Interviewer: The target is a FlgD/Vpr Ig-like domain-containing protein from a Gemmatimonadota bacterium: MHANAPNPFNAETIISFDLPDAGEARLAVFNLAGQQVAQLIDRPLDAGHHTYRWNARTDDGRPLATGVYLYRLEALGMIRSGKRLLLR

The starting antibody Fv, numbered sequentially along each chain, is: VH: QVQLLESGGKLVKPGGSLRLSCAASGFTFSDFDMIWIRQAPGKGLEWISYINSDSSEIIYADSLMGRFTISRDNAKNSLYLQMNSLRTEDTAVYYCARDGDSGLRFNLYPEDFMHWGQGTLVTVSS VL: DIVMTQSPLSLPVTPGEPASISCRSSQSLVDSIGDNYLEWYLQKPGQSPQLLIYLASYRASGVPDRFSGSGSGTDFTLKISRVEAEDAGVYYCMQTWEDLGTFGGGTKVEIK

Structure prediction before any mutation:
């Protein structure tokens, strides 16, 4: 794997976020059809900075295909959503 | 506490050049994508340039036509905008802004999408 | 670039009355799970913009509940149920669908 090759995001993706207060957090990934393909976090978290390393696989370990995926974080009554291209 | 302080705005003649700086504090600068946004007097906001945390992805608004260069120095917690071939329509307050990203390609913050500096005025006039 | 169109350009309002601001995008901002990549900002005189609404309908922390956002796809609305003097300023919608966002032209809310 070379530094300037197409980014190997699909091998490992790091997701970070800050929580101002402790609370329940849910982080999930969806395909473009709106189907959930992974649940990365579903638990209480402390206030502060959090990092999750994701290997671009479904919850049962199957690798995801190249494509655009939707990321949704819900915490403290707030929602964040984003789109990212995953390269396999 | 997040702080962004722009500097370098001044009066410049058309065709001239100017470099703006933005000093960042209160957060880990190298984790965040950064943005320049401008506002001409009496006009709306225009997003003009974007740079990710390691400078591997840089995007400019088409309106700039290659005249501006965004850069960052993570060791100095600083963002820069080099402006060349300045025109009177480049007269604006220039804002430095921190994108909501935390230094990687996925940027999922619960609340803090963007922080803005106070701006620095660039005037391009004969 | 996604073009964002706001109306009206200027909105004089009597204190205590409602206000409504429209924003239309040149392409859809809704994803397959129903999230709309649209934010609303208020720029008060002499200040930098501040976030009011994200994902089209969620209030940012500390924003009073008299502010509400609605709409989906290409048509969005910001409503202020009872305008107060401190609400004066210029309101902007901004799309976050692309990495390089774009702002609407702004709506100046003036308190009569």
């Amino acid at each position: 794997m070379h530094a300037n090759a197409p980014n190997p995001f699909n091998a490992e993706t790091i997701i970070s976020f800050d929580l101002p207060d402790a609370g329940e957090a849910r982080l999930a990934v969806f395909n473009l059809a709106g189907q959930q393909v992974a649940q990365l976090i579903d638990r209480p978290l402390d206030a502060g900075h959090h990092t999750y390393r994701w290997n671009a696989r479904t919850d049962d370990g199957r690798p995801l295909a190249t494509g655009v995926y939707l990321y949704r974080l819900e915490a403290l009554g707030m929602i964040r959503s984003g789109k990212r291209l995953l390269l396999r | 506490q997040v702080q962004l302080l722009e500097s370098g705005g001044k009066l410049v003649k058309p065709g001239g050049s100017l470099r703006l700086s933005c000093a960042a504090s209160g957060f880990t600068f190298s984790d965040f994508d950064m943005i320049w946004i401008r506002q001409a007097p009496g006009k709306g906001l225009e997003w003009i340039s974007y740079i990710n945390s390691d400078s591997s992805e840089i995007i400019y608004a088409d309106s700039l036509m290659g005249r501006f260069t965004i850069s960052r120095d993570n060791a100095k917690n600083s963002l820069y905008l080099q402006m060349n071939s300045l025109r009177t329509e480049d007269t604006a307050v220039y804002y430095c802004a921190r994108d909501g990203d935390s230094g990687l390609r996925f940027n999922l913050y619960p609340e803090d999408f963007m922080h803005w500096g106070q701006g620095t005025l660039v005037t391009v006039s004969s | 670039d996604i073009v964002m169109t706001q109306s009206p350009l200027s909105l004089p309002v009597t204190p205590g009355e409602p206000a409504s601001i429209s924003c239309r995008s040149s392409q859809s901002l809704v994803d397959s799970i129903g999230d709309n990549y649209l934010e609303w900002y208020l720029q008060k005189p002499g200040q930098s913009p501040q976030l009011l609404i994200y994902l089209a309908s969620y209030r940012a922390s500390g924003v009073p509940d008299r502010f509400s956002g609605s709409g989906s796809g290409t048509d969005f609305t910001l409503k202020i149920s009872r305008v107060e003097a401190e609400d004066a300023g210029v309101y902007y919608c901004m799309q976050t669908w692309e990495d390089l966002g774009t702002f609407g032209g702004g709506t100046k809310v003036e308190i009569k």

Where does it sit?

Designer: All structures and binding effects here are computed, not measured. Heavy CDR3 lies against target strand residues including Ile15, Phe17, Tyr71, Leu73 and Arg80. The light chain covers target Phe30 to Gly34, Leu70, Arg72 and Ile79 to Lys83. Each round changes the parent, the best design so far.

Interviewer: What does light tyrosine 54 to aspartate do?

Designer: Predicted affinity decreases. This framework tyrosine rests against target Ile79 and hydrogen-bonds to its backbone. Aspartate, short and charged, probably cannot do the same, though the variant's placement is too uncertain to tell.

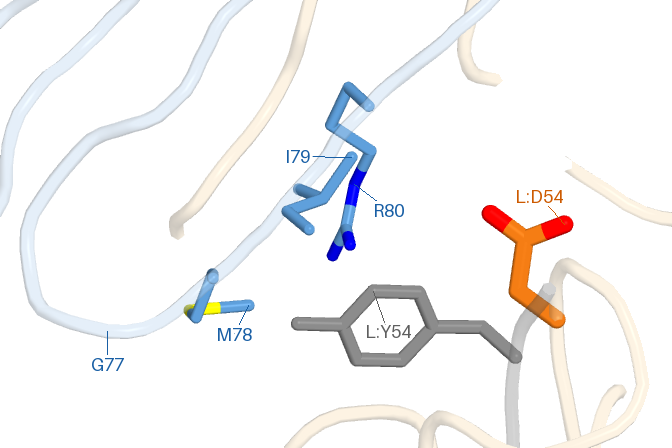
Light tyrosine 54 to aspartate near target Ile79, with the old side chain gray, the new orange and target residues blue. Each close-up shows one of several predicted models, with close polar atoms joined by dashes; the text counts only contacts that most of the models share.

Interviewer: And heavy glutamate 111 to serine?

Designer: Predicted binding is essentially unchanged, so the parent stays. This CDR3 glutamate only grazes target Pro20, Met78 and Arg80, and serine makes no lasting contact.

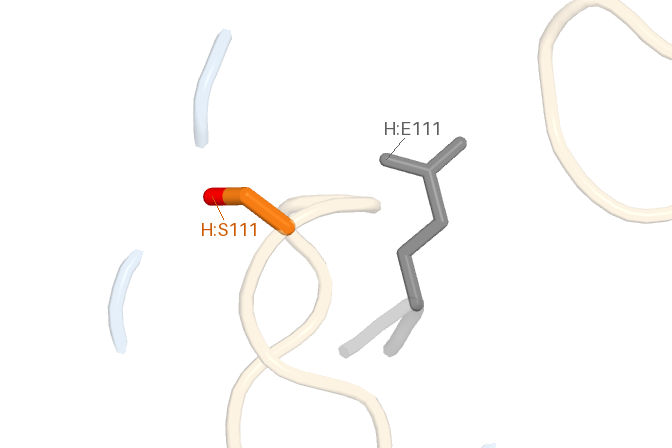
Heavy glutamate 111 to serine, overlaid, with no target residue close enough to draw.

Interviewer: Heavy leucine 104 to phenylalanine?

Designer: It is predicted to bind more tightly and becomes the parent. In CDR3, leucine merely brushes target Ile14 and Arg84. Phenylalanine settles against Thr13, Ile15 and Arg84, with a backbone hydrogen bond to Ser16, so the larger ring seems to fill this surface better. Heavy Asp101 also gains a salt bridge to target Arg80.

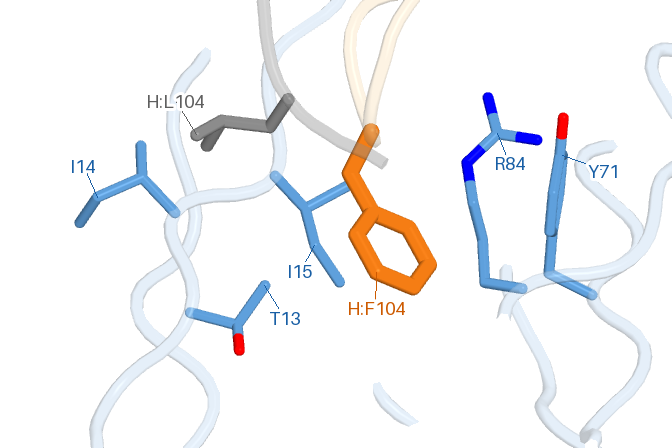
Heavy leucine 104 to phenylalanine, overlaid near target Thr13, Ile15 and Arg84.

Interviewer: What about heavy isoleucine 58 to lysine?

Designer: The change is expected to help and is kept. Neither residue at this CDR2 position holds a target contact, so the cause is unclear. Elsewhere, heavy Phe104 picks up target Ala3 and Asn4, and light Ser32 meets target Ala33.

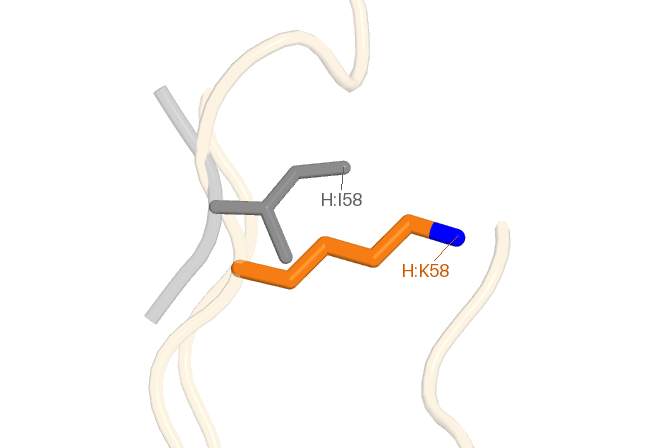
Heavy isoleucine 58 to lysine, with no target residue in drawing range.

Interviewer: Take heavy aspartate 33 to leucine, heavy asparagine 107 to phenylalanine and light glutamate 98 to aspartate together.

Designer: The predicted effect is strongly negative. In heavy CDR1, Leu33 trades a hydrogen bond with target His2 for simple contact. Heavy Phe107 keeps the backbone bond to target Arg80 and adds contact with Asp18, while light 98 stays uninvolved. Heavy Phe104 loses target Ala3 and Asn4. No single change can be blamed.

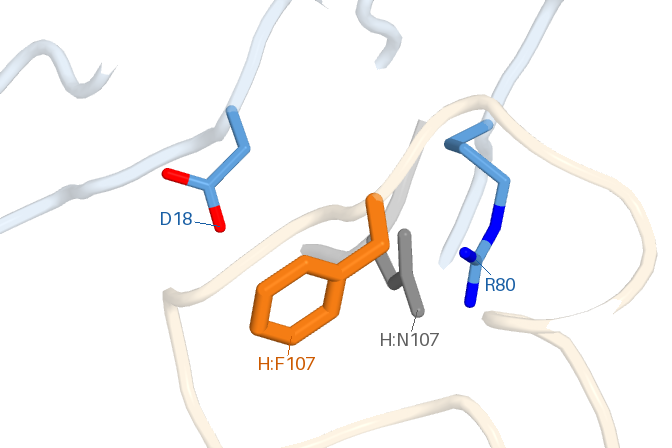
Heavy asparagine 107 to phenylalanine near target Asp18 and Arg80.

Interviewer: How about heavy glutamate 57 to glutamine, aspartate 99 to glycine and tyrosine 109 to serine?

Designer: Predicted affinity increases, and all three enter the parent. Where glutamate skims target Met1, Gln57 hydrogen-bonds to the Ala5 backbone. Gly99 gives up a faint contact with target His2, and Ser109 only brushes Asp18 and Pro20, where tyrosine rests firmly. Heavy Asp33 now bonds to target Asn7. Shedding negative charge or bulk may let the loops resettle, but the credit is shared.

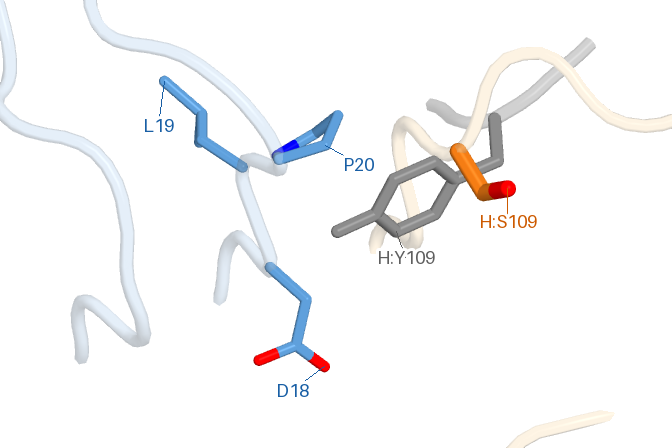
Heavy tyrosine 109 to serine near target Asp18, Leu19 and Pro20.

Interviewer: Light aspartate 99 to asparagine?

Designer: The predicted effect is neutral, and it is not adopted. This CDR3 aspartate touches target Pro6 and bonds to the Asn7 backbone. Asparagine bonds to the Ala5 backbone instead, apparently an even trade.

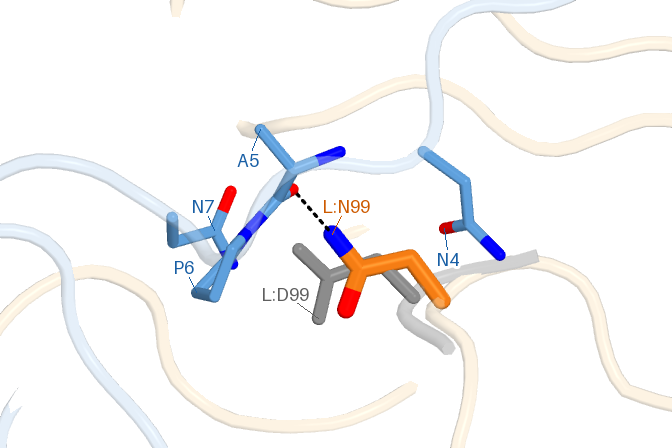
Light aspartate 99 to asparagine beside target Asn4 to Asn7.

Interviewer: And its neighbor, light glutamate 98 to histidine?

Designer: Expected affinity holds about level, leaving the parent in place. Histidine keeps glutamate's contact with target Asn4 but drops the hydrogen bond, suggesting that bond matters little.

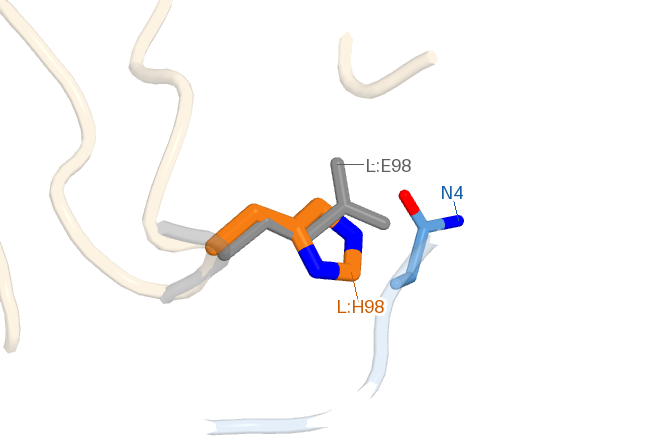
Light glutamate 98 to histidine beside target Asn4.

Interviewer: What follows from heavy phenylalanine 106 to lysine, heavy phenylalanine 113 to glutamate and light glutamate 98 to tyrosine?

Designer: That design is far less likely to bind, by the model, and cannot be placed reliably. In the parent, heavy Phe106 nestles among target Phe17, Leu27, Tyr71 and Leu73, heavy Phe113 leans on target Arg80, and light Glu98 bonds to target Asn4. Charge in that hydrophobic cluster is a plausible cause, though this round cannot isolate it.

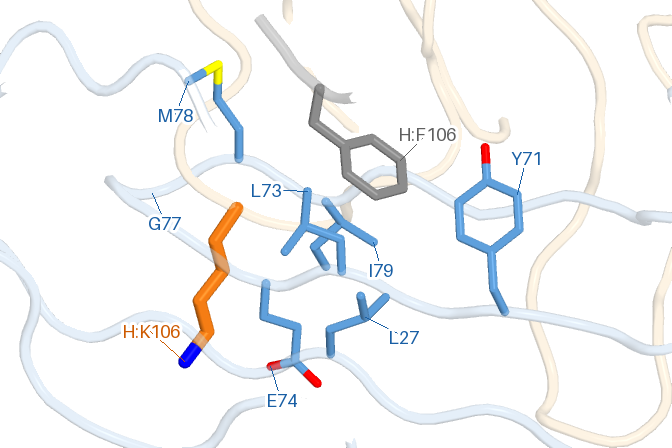
Heavy phenylalanine 106 to lysine, laid onto the parent's pose near target Leu27, Tyr71 and Leu73.

Interviewer: Heavy phenylalanine 104 to leucine?

Designer: It is predicted to bind more weakly, so phenylalanine stays. By now the ring touches target Phe9, Ile15, Trp54, Tyr71 and Arg84. Leucine keeps the backbone bond to Ser16 but misses Phe9 and Trp54, suggesting that reaching those aromatics matters.

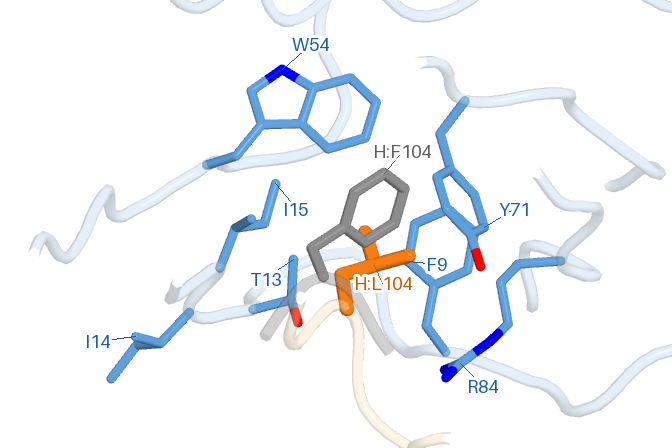
Heavy phenylalanine 104 to leucine near target Phe9, Ile15, Trp54 and Tyr71.

Interviewer: Consider heavy asparagine 52 to serine, heavy glutamine 57 to glycine and light aspartate 31 to glutamate.

Designer: Together they are expected to hurt. The longer light Glu31 keeps contact with target Leu70 and gains a salt bridge to Lys83. In heavy CDR2, however, position 52 stops grazing target Asn7 and Pro8, and 57 loses its bond to Ala5. Those losses may outweigh the bridge.

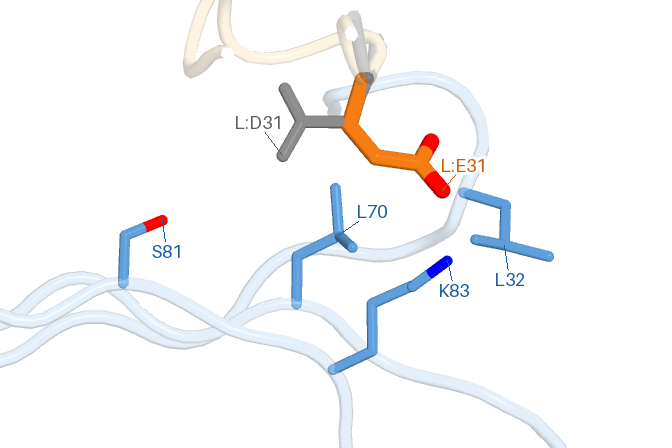
Light aspartate 31 to glutamate near target Leu70 and Lys83.

Interviewer: Heavy aspartate 33 to glutamate, heavy serine 109 to asparagine and light serine 32 to arginine?

Designer: Predicted affinity decreases sharply, and no dependable arrangement emerges. In the parent, heavy Asp33 bonds to target Asn7, heavy Ser109 sits loosely near target Asp18, and light Ser32 bonds to the backbone of target Leu32 and Gly34. Arginine may crowd that loop, but every replacement is larger, and any could contribute.

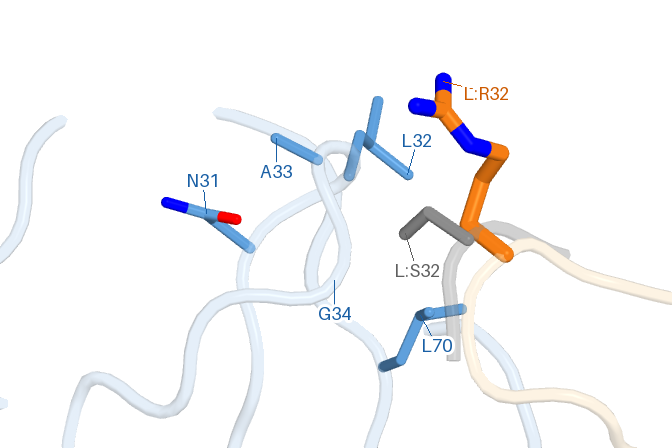
Light serine 32 to arginine beside target Asn31 to Gly34.

Interviewer: What about heavy serine 56 to threonine?

Designer: The model sees no real difference, so serine remains. Both just skim target Pro8 from CDR2, leaving the added methyl little to do.

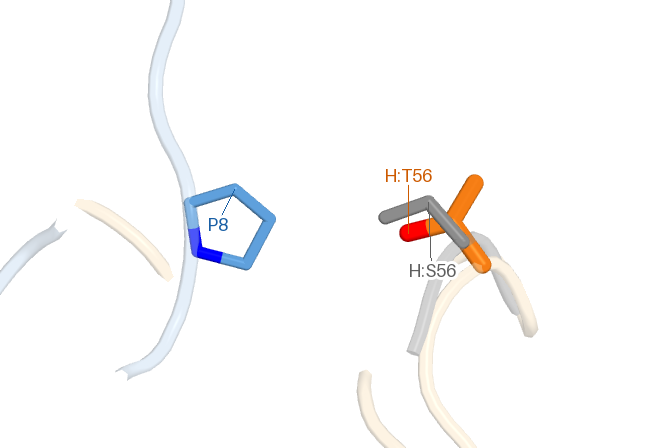
Heavy serine 56 to threonine near target Pro8.

Interviewer: Heavy phenylalanine 106 to aspartate?

Designer: It is predicted to bind much more weakly. Aspartate keeps the backbone bond to target Ser16 but loses the one to Asp18, along with the contacts to Phe17, Leu27, Tyr71 and Leu73. Heavy Gly103 and Phe104 lose backbone bonds too. The ring probably anchors the loop in a patch unsuited to charge.

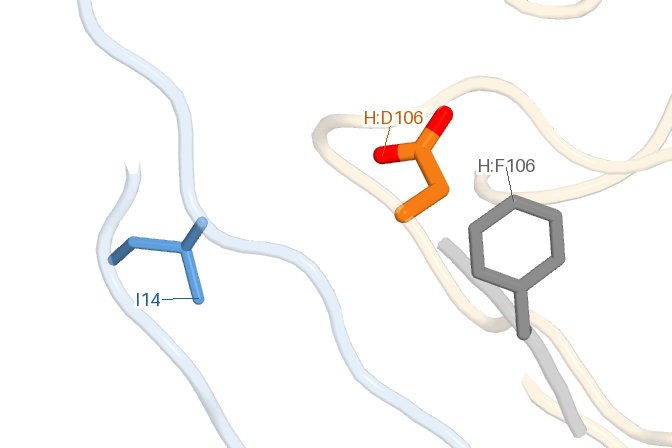
Heavy phenylalanine 106 to aspartate, overlaid near target Ile14.

Interviewer: And light tyrosine 37 to tryptophan?

Designer: The predicted effect is heavily negative. This CDR1 tyrosine lies against target Gly82 and Lys83, and tryptophan adds Ser81. But heavy Asp101 loses its bridge to target Arg80, and heavy Phe104 loses target Phe9. The extra bulk may shift the interface, though the contacts do not fully explain so large a drop.

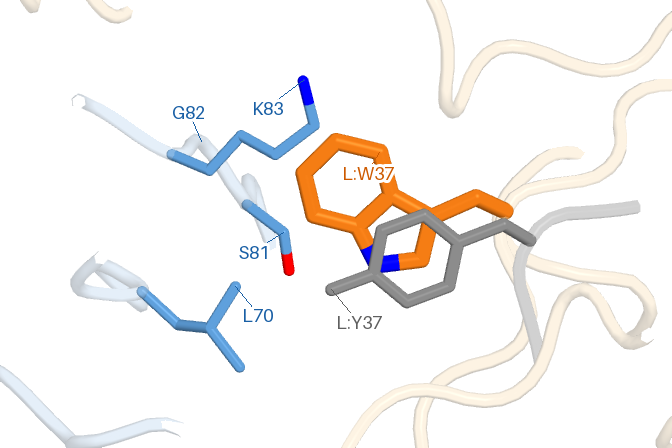
Light tyrosine 37 to tryptophan near target Ser81, Gly82 and Lys83.

Interviewer: Which design comes out best?

Designer: The one carrying heavy Gln57, Lys58, Gly99, Phe104 and Ser109, with the light chain unchanged. It has a confidently modelled interface and is predicted to bind far more tightly than the start: VH: QVQLLESGGKLVKPGGSLRLSCAASGFTFSDFDMIWIRQAPGKGLEWISYINSDSSQKIYADSLMGRFTISRDNAKNSLYLQMNSLRTEDTAVYYCARGGDSGFRFNLSPEDFMHWGQGTLVTVSS VL: DIVMTQSPLSLPVTPGEPASISCRSSQSLVDSIGDNYLEWYLQKPGQSPQLLIYLASYRASGVPDRFSGSGSGTDFTLKISRVEAEDAGVYYCMQTWEDLGTFGGGTKVEIK

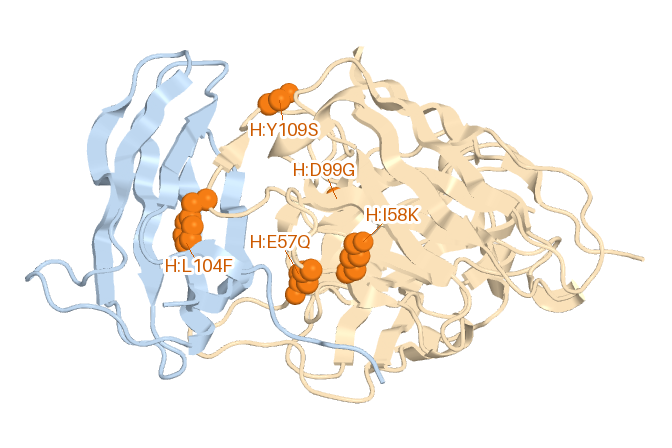
The final complex, target pale blue and binder pale orange, with changed side chains as orange spheres.

Interviewer: So what does this target want?

Designer: The predictions favor aromatic rings at heavy 104 and 106, filling hydrophobic patches around target Tyr71 while heavy CDR3 pairs its backbone with target Ser16 and Asp18. They favor tyrosine at light 54 and 37, along target Ile79 to Lys83. The best model also has salt bridges from heavy Asp101 to target Arg80 and light Asp35 to target Arg72, neither tested directly. Less certainly, it suits short polar residues at heavy 33 and light 32, and glutamine at heavy 57. Heavy 56 and 111 and light 98 and 99 appear to tolerate some variation. The predictions argue against charge at heavy 106, aspartate at light 54, leucine at heavy 104 and tryptophan at light 37.